Engineer: The target is the 50S ribosomal protein L7ae from Bacillota.

Target sequence: MNKEVQLLQLAIKAGKTVSGDRLIPAIQSQTVCLVLMNRTCGNNRKKKLRNKCAFYQIPLIEWDASLFDQISWKVINAYGITDDSFAQAFMKERTGDVDGI

Starting nanobody, numbered sequentially along the chain: QVQLQESGGGLVAAGGSLRLSCAASGNTFSIQTMGWYRQAPGKERELVASIYDDGGTDYADSVKGRFTISRDNAKNTVYLAMASLKPEDTAVYYCAASPLGTFARRGPRPNFGYYWGQGTQVTVSS

Analyst: Every structure and binding effect here is a computer prediction, not a measurement.

Engineer: What does D58Y+R105P do to the starting design?

Analyst: Predicted affinity is far lower, and no reliable pose emerges. The binder's Asp58, in CDR2, originally forms a salt bridge with target Lys47, which tyrosine cannot replace. Its Arg105, in CDR3, makes a backbone hydrogen bond with target Ala54, which proline could disturb. Either swap may be responsible.

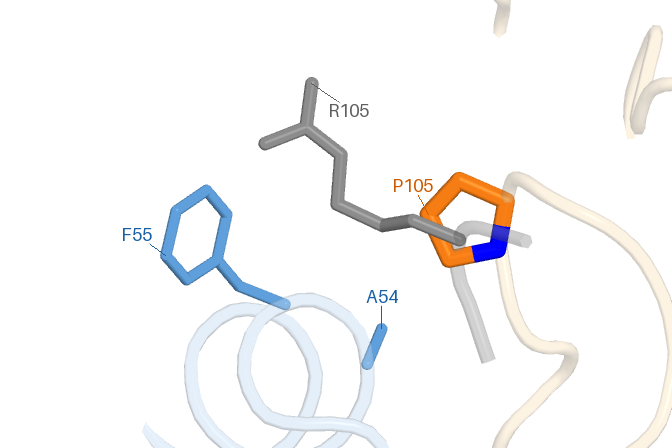
R105P near target Ala54 and Phe55, with the old side chain gray, the new one orange and target residues blue. Here and below, any dashes link polar atoms that lie close in one sampled model; the discussion ignores those that don't recur across predictions.

Engineer: How about T102V+G113F, both in CDR3?

Analyst: Predicted binding is much stronger, making this the current lead. The binder's Thr102 and Gly113 only graze the target. Val102 settles against target Arg50, Ala54 and Leu60, and Phe113 against target Met91 and Thr95. Valine trades threonine's hydroxyl for a methyl, which plausibly suits a largely nonpolar spot, but this mutant cannot divide the credit.

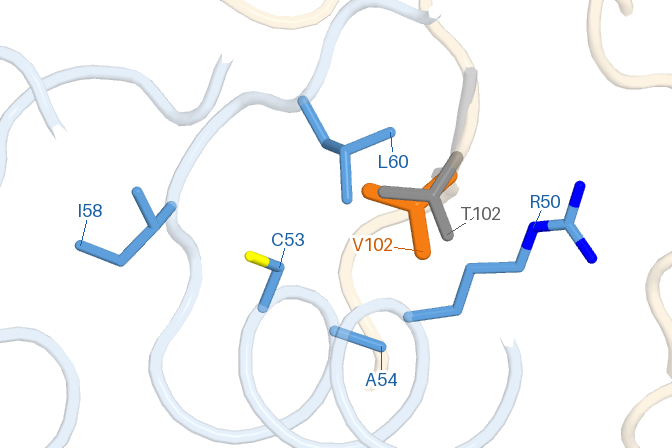
T102V among target Arg50, Cys53, Ala54, Ile58 and Leu60.

Engineer: On that lead, what comes of F103W+F112W in the same loop?

Analyst: The pair is expected to reduce affinity sharply. The binder's Phe112 lies against target Gln57, Ile58 and Pro59, whereas tryptophan keeps only Gln57. Position 103 hardly meets the target with either ring. Binder Arg105 also loses its backbone bond, so the extra bulk may distort the loop.

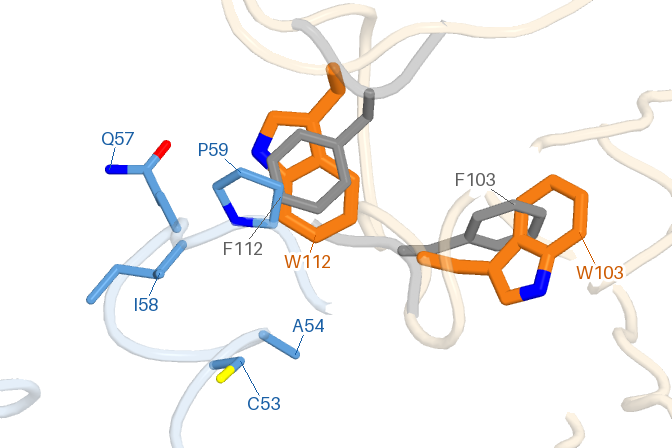
F103W and F112W with target Ala54, Gln57, Ile58 and Pro59.

Engineer: And R105K+F113G?

Analyst: Predicted affinity is about level, so the lead stays. The binder's Lys105 preserves arginine's backbone bond to target Ala54 and its packing on Ala54 and Phe55. Returning to glycine at 113 gives up the contacts with target Met91 and Thr95. That hints that Val102 supplies much of the earlier gain, unless the lysine offsets a loss here.

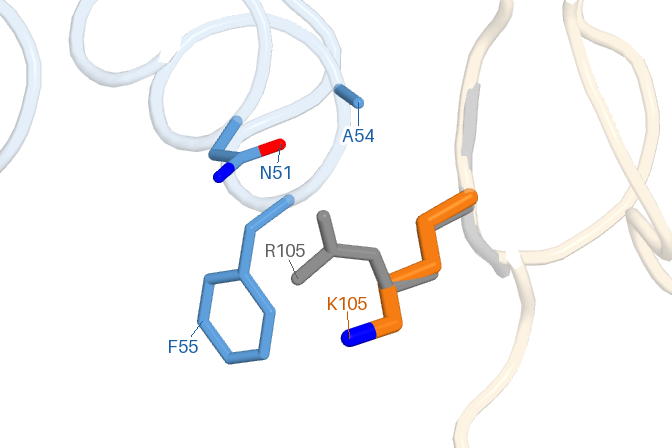
R105K beside target Asn51, Ala54 and Phe55.

Engineer: What about R106K, one residue along?

Analyst: It is neither superior nor inferior by the score. In the lead, binder Arg106 rests on target Phe55, while lysine just brushes target Gln57. Arginine's contact seems to contribute little, and the swap is not kept.

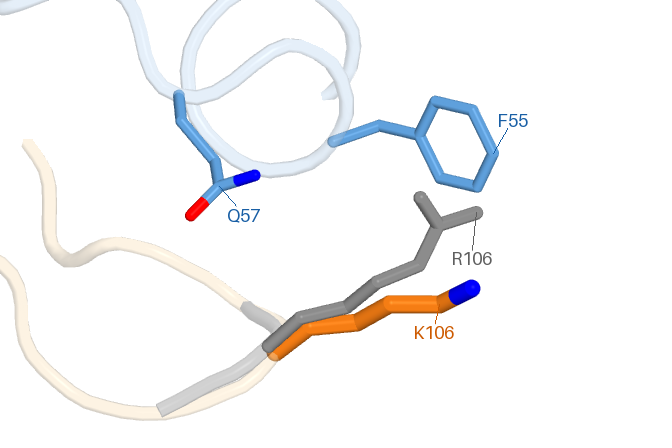
R106K near target Phe55 and Gln57.

Engineer: How does D54N+V102L fare?

Analyst: It is predicted to diminish binding greatly, leaving no trustworthy pose. The binder's Asp54, in CDR2, pairs with both Lys46 and Arg50 on a target helix, and asparagine lacks the charge for those salt bridges. Leucine may also be too long for the space Val102 fills. The two effects cannot be separated.

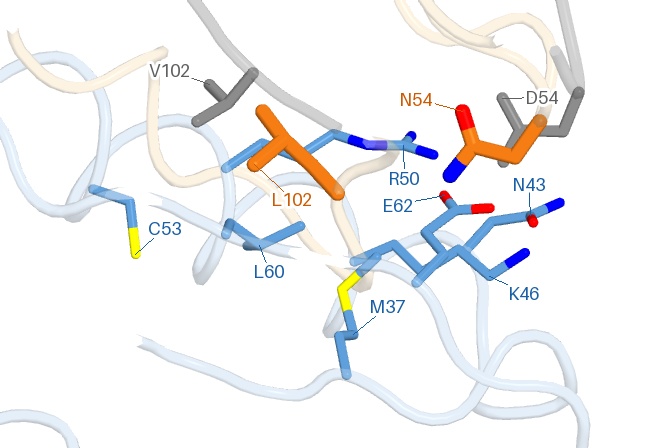
D54N and V102L laid onto the earlier design's pose, with target Lys46, Arg50, Cys53 and Leu60.

Engineer: What happens with R105Y+R106V?

Analyst: This mutant is far inferior by the score. Both binder positions let go of target Phe55, and 105 also loses its bond and packing with target Ala54. The new side chains merely skim target Gln57, which binder Arg109 and Phe112 no longer hold. This stretch of CDR3 appears to come unseated.

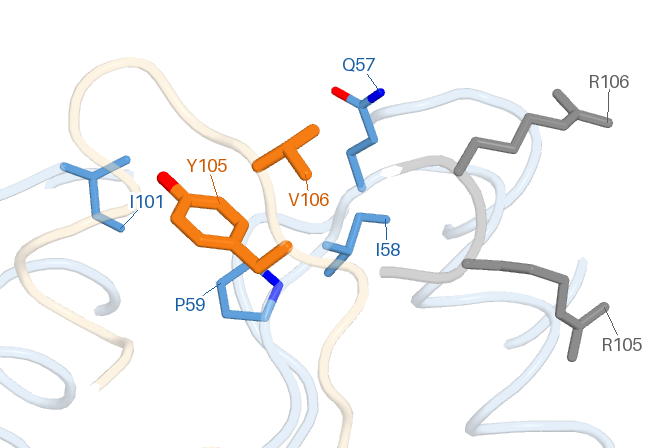
R105Y and R106V near target Gln57, Ile58 and Pro59, with the old binder laid onto the new pose.

Engineer: And R105P by itself?

Analyst: Predicted binding is weaker. The binder's proline still touches target Ala54, but the backbone hydrogen bond and the contact with target Phe55 are gone. Proline has no amide hydrogen and restricts the backbone, either of which could explain the missing bond.

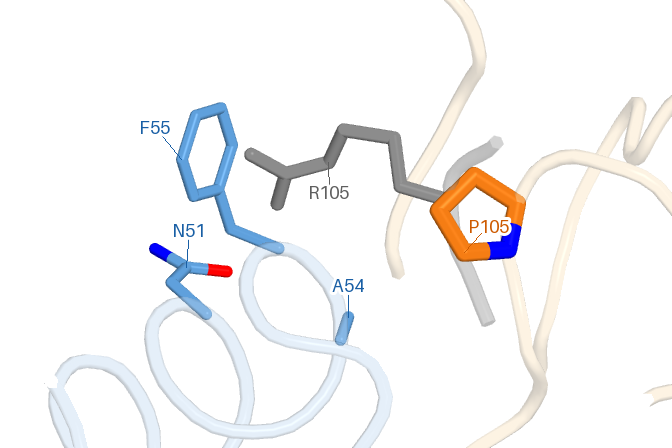
R105P alone, beside target Asn51, Ala54 and Phe55.

Engineer: What does G101S do in CDR3?

Analyst: Predicted affinity drops steeply, and the binder has no dependable placement. Its Gly101 makes a backbone-to-backbone hydrogen bond with Leu60 on a target strand. Such a close approach may leave no room for a side chain, or may need backbone angles that glycine adopts most easily.

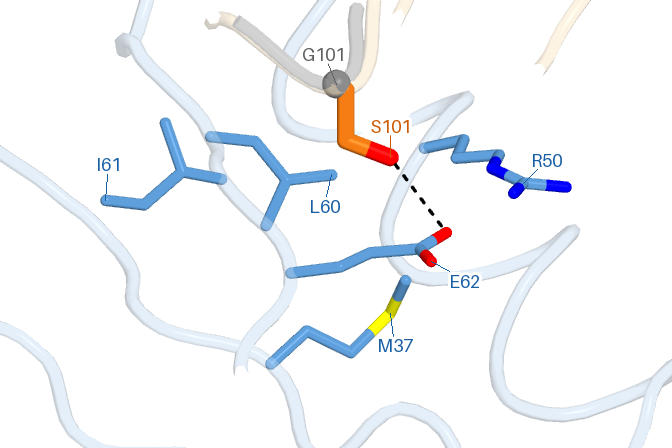
G101S with target Arg50, Leu60, Ile61 and Glu62.

Engineer: What about F103T, two positions further on?

Analyst: It is expected to reduce affinity greatly. Both residues only graze target Ala54, so direct contact does not explain it. Elsewhere, binder Arg105 loses its backbone bond and Phe113 leaves target Thr95, although a few new contacts appear. I infer that the binder's Phe103 helps hold the loop in shape.

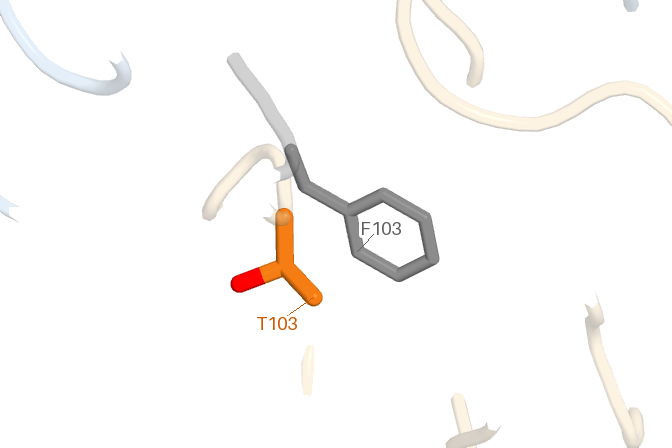
F103T, with no target residue close enough to draw.

Engineer: In CDR2, how does D53S+D58N compare?

Analyst: Predicted binding is much weaker. The binder's Asp53 has a salt bridge with target Arg39, though it also sits near the like-charged Glu62. Serine hydrogen bonds to that glutamate but gives up the bridge. Binder Asn58 loses the bridge to target Lys47 and only brushes Asn51. Removing two acids from a basic surface probably outweighs the new bond.

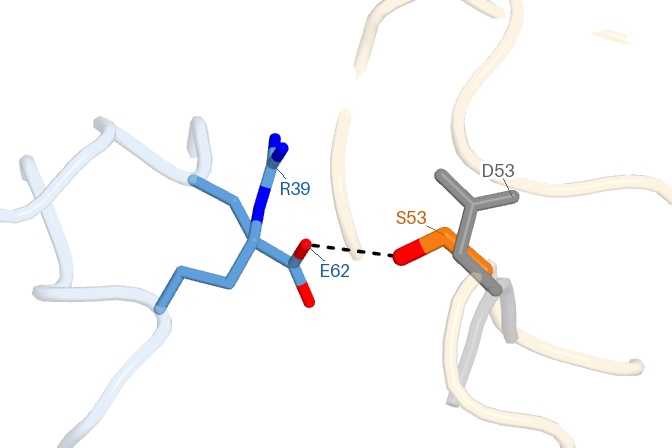
D53S near target Arg39 and Glu62.

Engineer: And G101L?

Analyst: It is predicted to diminish binding severely, with no credible pose. Leucine puts a large nonpolar group where the binder's glycine bonds to the backbone of target Leu60. Since small, polar serine also fares badly, the likely problem is having a side chain at all.

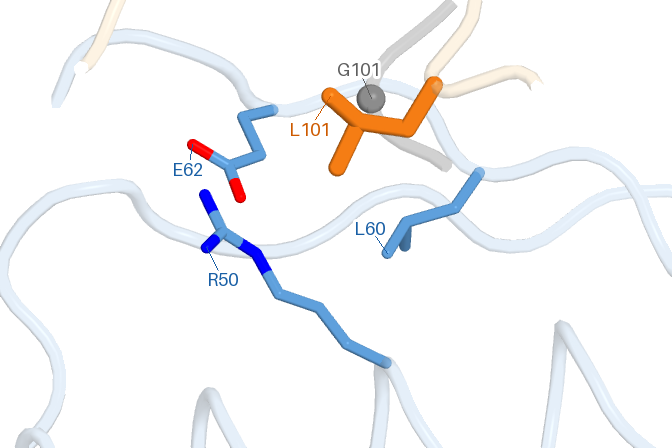
G101L with target Arg50, Leu60 and Glu62.

Engineer: What is the result of D54L+G107P?

Analyst: Predicted affinity is much lower, and the pose is unresolved. Leucine cannot reproduce the salt bridges from binder Asp54 to target Lys46 and Arg50. Binder Gly107 scarcely touches target Gln57, but proline there could bend CDR3 unfavorably. Both mutants lacking Asp54 fare badly, though each carries a second swap.

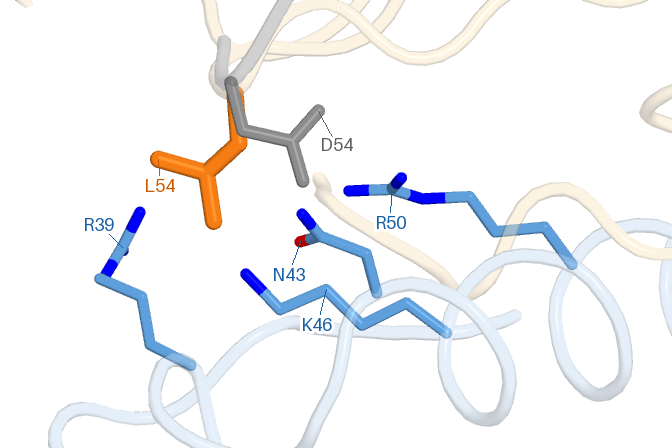
D54L laid onto the earlier design's pose, with target Arg39, Asn43, Lys46 and Arg50.

Engineer: How about V102R?

Analyst: It is far inferior by the score, and no pose can be trusted. The binder's valine fits against target Arg50, Ala54 and Leu60. Arginine would bring a long, positive side chain into that compact site beside another arginine, so crowding and repulsion are both plausible.

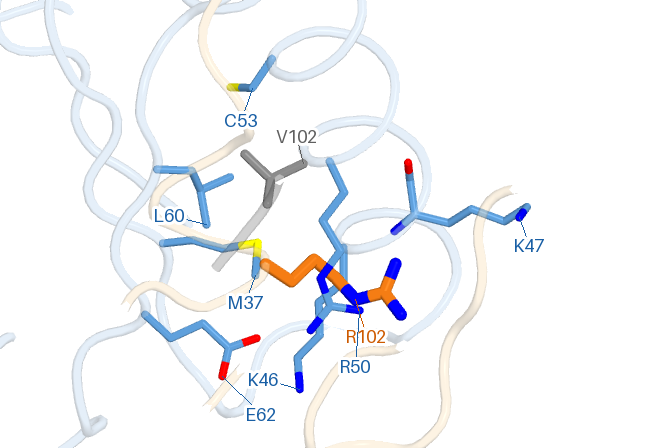
V102R laid onto the earlier design's pose, with target Lys46, Arg50, Cys53 and Leu60.

Engineer: Further along CDR3, what does R109H do?

Analyst: Predicted binding is essentially unchanged, and the lead stands. The binder's histidine still lies against target Gln57 but lacks arginine's hydrogen bond to it. With small gains and losses of packing elsewhere, that bond looks dispensable.

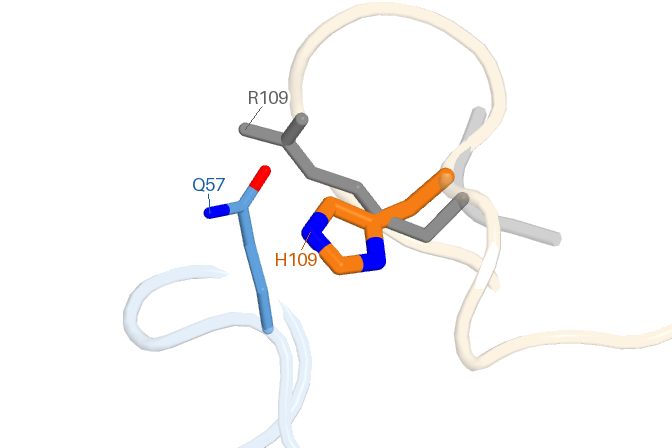
R109H beside target Gln57.

Engineer: And Y52F+R105Y?

Analyst: Predicted affinity is about the same, so neither swap carries forward. In CDR2, binder Phe52 leans on target Arg50 just as tyrosine does. Binder Tyr105 keeps the backbone bond and packing at target Ala54 and Phe55 and adds a hydrogen bond to Asn51, while binder Asp58 loses its salt bridge. Tyrosine can evidently fit at 105, which casts suspicion on valine in R105Y+R106V.

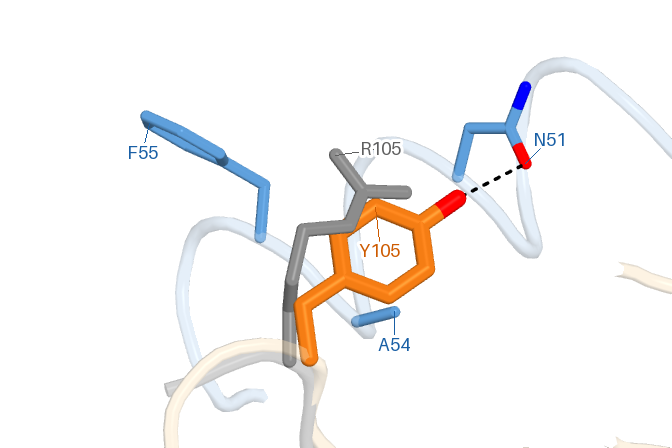
R105Y with target Asn51, Ala54 and Phe55.

Engineer: What about R106F?

Analyst: This swap is expected to enhance affinity, and it joins T102V+G113F in the current lead. The binder's phenylalanine packs against target Phe55, as arginine did, and an aromatic ring is probably the better partner for that nonpolar side chain. Meanwhile, binder Leu100 takes over contact with target Met91 from Phe113.

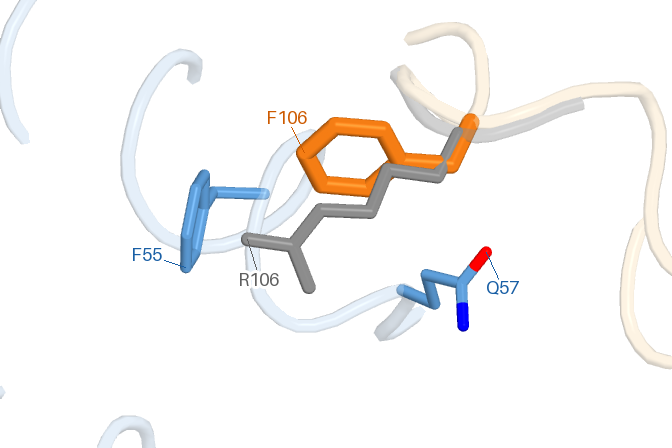
R106F near target Phe55 and Gln57.

Engineer: On this lead, how does Q32Y in CDR1 fare?

Analyst: Predicted binding is far weaker. The binder's Gln32 lies against target Glu62 and hydrogen bonds to its backbone, whereas tyrosine makes no lasting contact. The rigid ring probably cannot reproduce the amide's geometry. Binder Asp53 also ends up near the negative charge of Glu62.

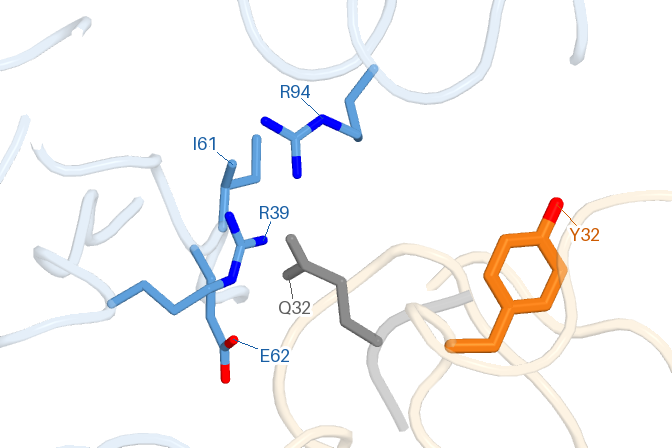
Q32Y with target Arg39, Ile61, Glu62 and Arg94.

Engineer: And F113W?

Analyst: Predicted affinity is much lower. Binder Phe113 rests on target Thr95, but tryptophan finds no stable contact and the pose shifts. Binder Arg105 loses its packing on target Ala54, and Phe106 leaves target Phe55. Since glycine appears tolerated at 113, excess bulk is a likelier cause than the lost Thr95 contact.

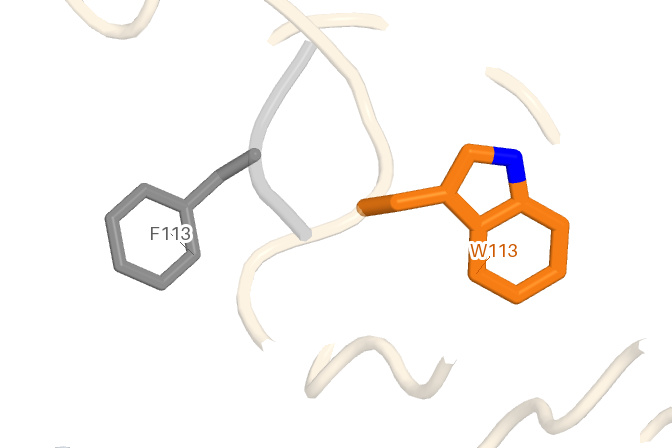
F113W, with the old binder laid onto the new pose and no target residue close enough to draw.

Engineer: Which design comes out best overall?

Analyst: The one carrying T102V+R106F+G113F. Its predicted affinity is far higher than the starting design's, and its interface is modelled with confidence.

Final sequence: QVQLQESGGGLVAAGGSLRLSCAASGNTFSIQTMGWYRQAPGKERELVASIYDDGGTDYADSVKGRFTISRDNAKNTVYLAMASLKPEDTAVYYCAASPLGVFARFGPRPNFFYYWGQGTQVTVSS

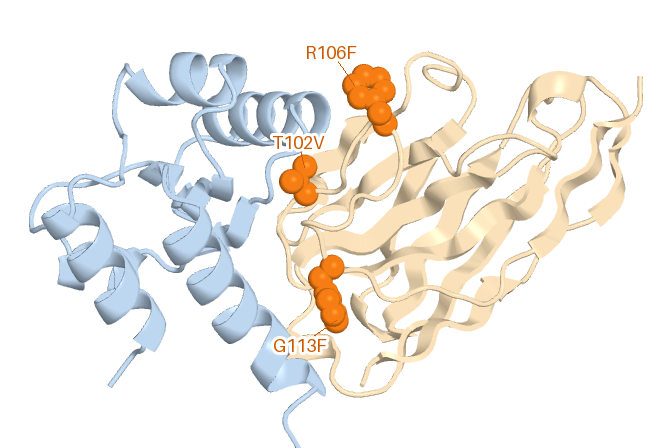
The final complex, with the target pale blue, the binder pale orange and side chains that differ from the start as orange spheres.

Engineer: So what does this target want from a binder?

Analyst: The predictions favor an acidic CDR2 beside a closely fitted, largely nonpolar CDR3. Binder Asp53, Asp54 and Asp58 meet target Arg39, Lys46, Arg50 and Lys47, although their individual worth is not isolated and the Asp58 bridge can lapse without an overall cost. In CDR1, glutamine at 32 suits the backbone of target Glu62.

In CDR3, they favor glycine at 101 against target Leu60, a compact nonpolar residue such as valine at 102, and phenylalanine at 106 against target Phe55. Phenylalanine also suits 103, apparently as loop support, and 112, over target Gln57 to Pro59. Position 105 seems able to take arginine, lysine or tyrosine, provided its backbone bond to target Ala54 survives. There is some latitude at binder positions 52 and 109, and Phe113 may be optional.

The predictions argue against side chains at 101, arginine at 102, threonine at 103, proline at 105, tyrosine at 32 and tryptophan at 113. With less certainty, because the swaps come in pairs, they also disfavor enlarging the rings at 103 and 112 and stripping the negative charges from CDR2.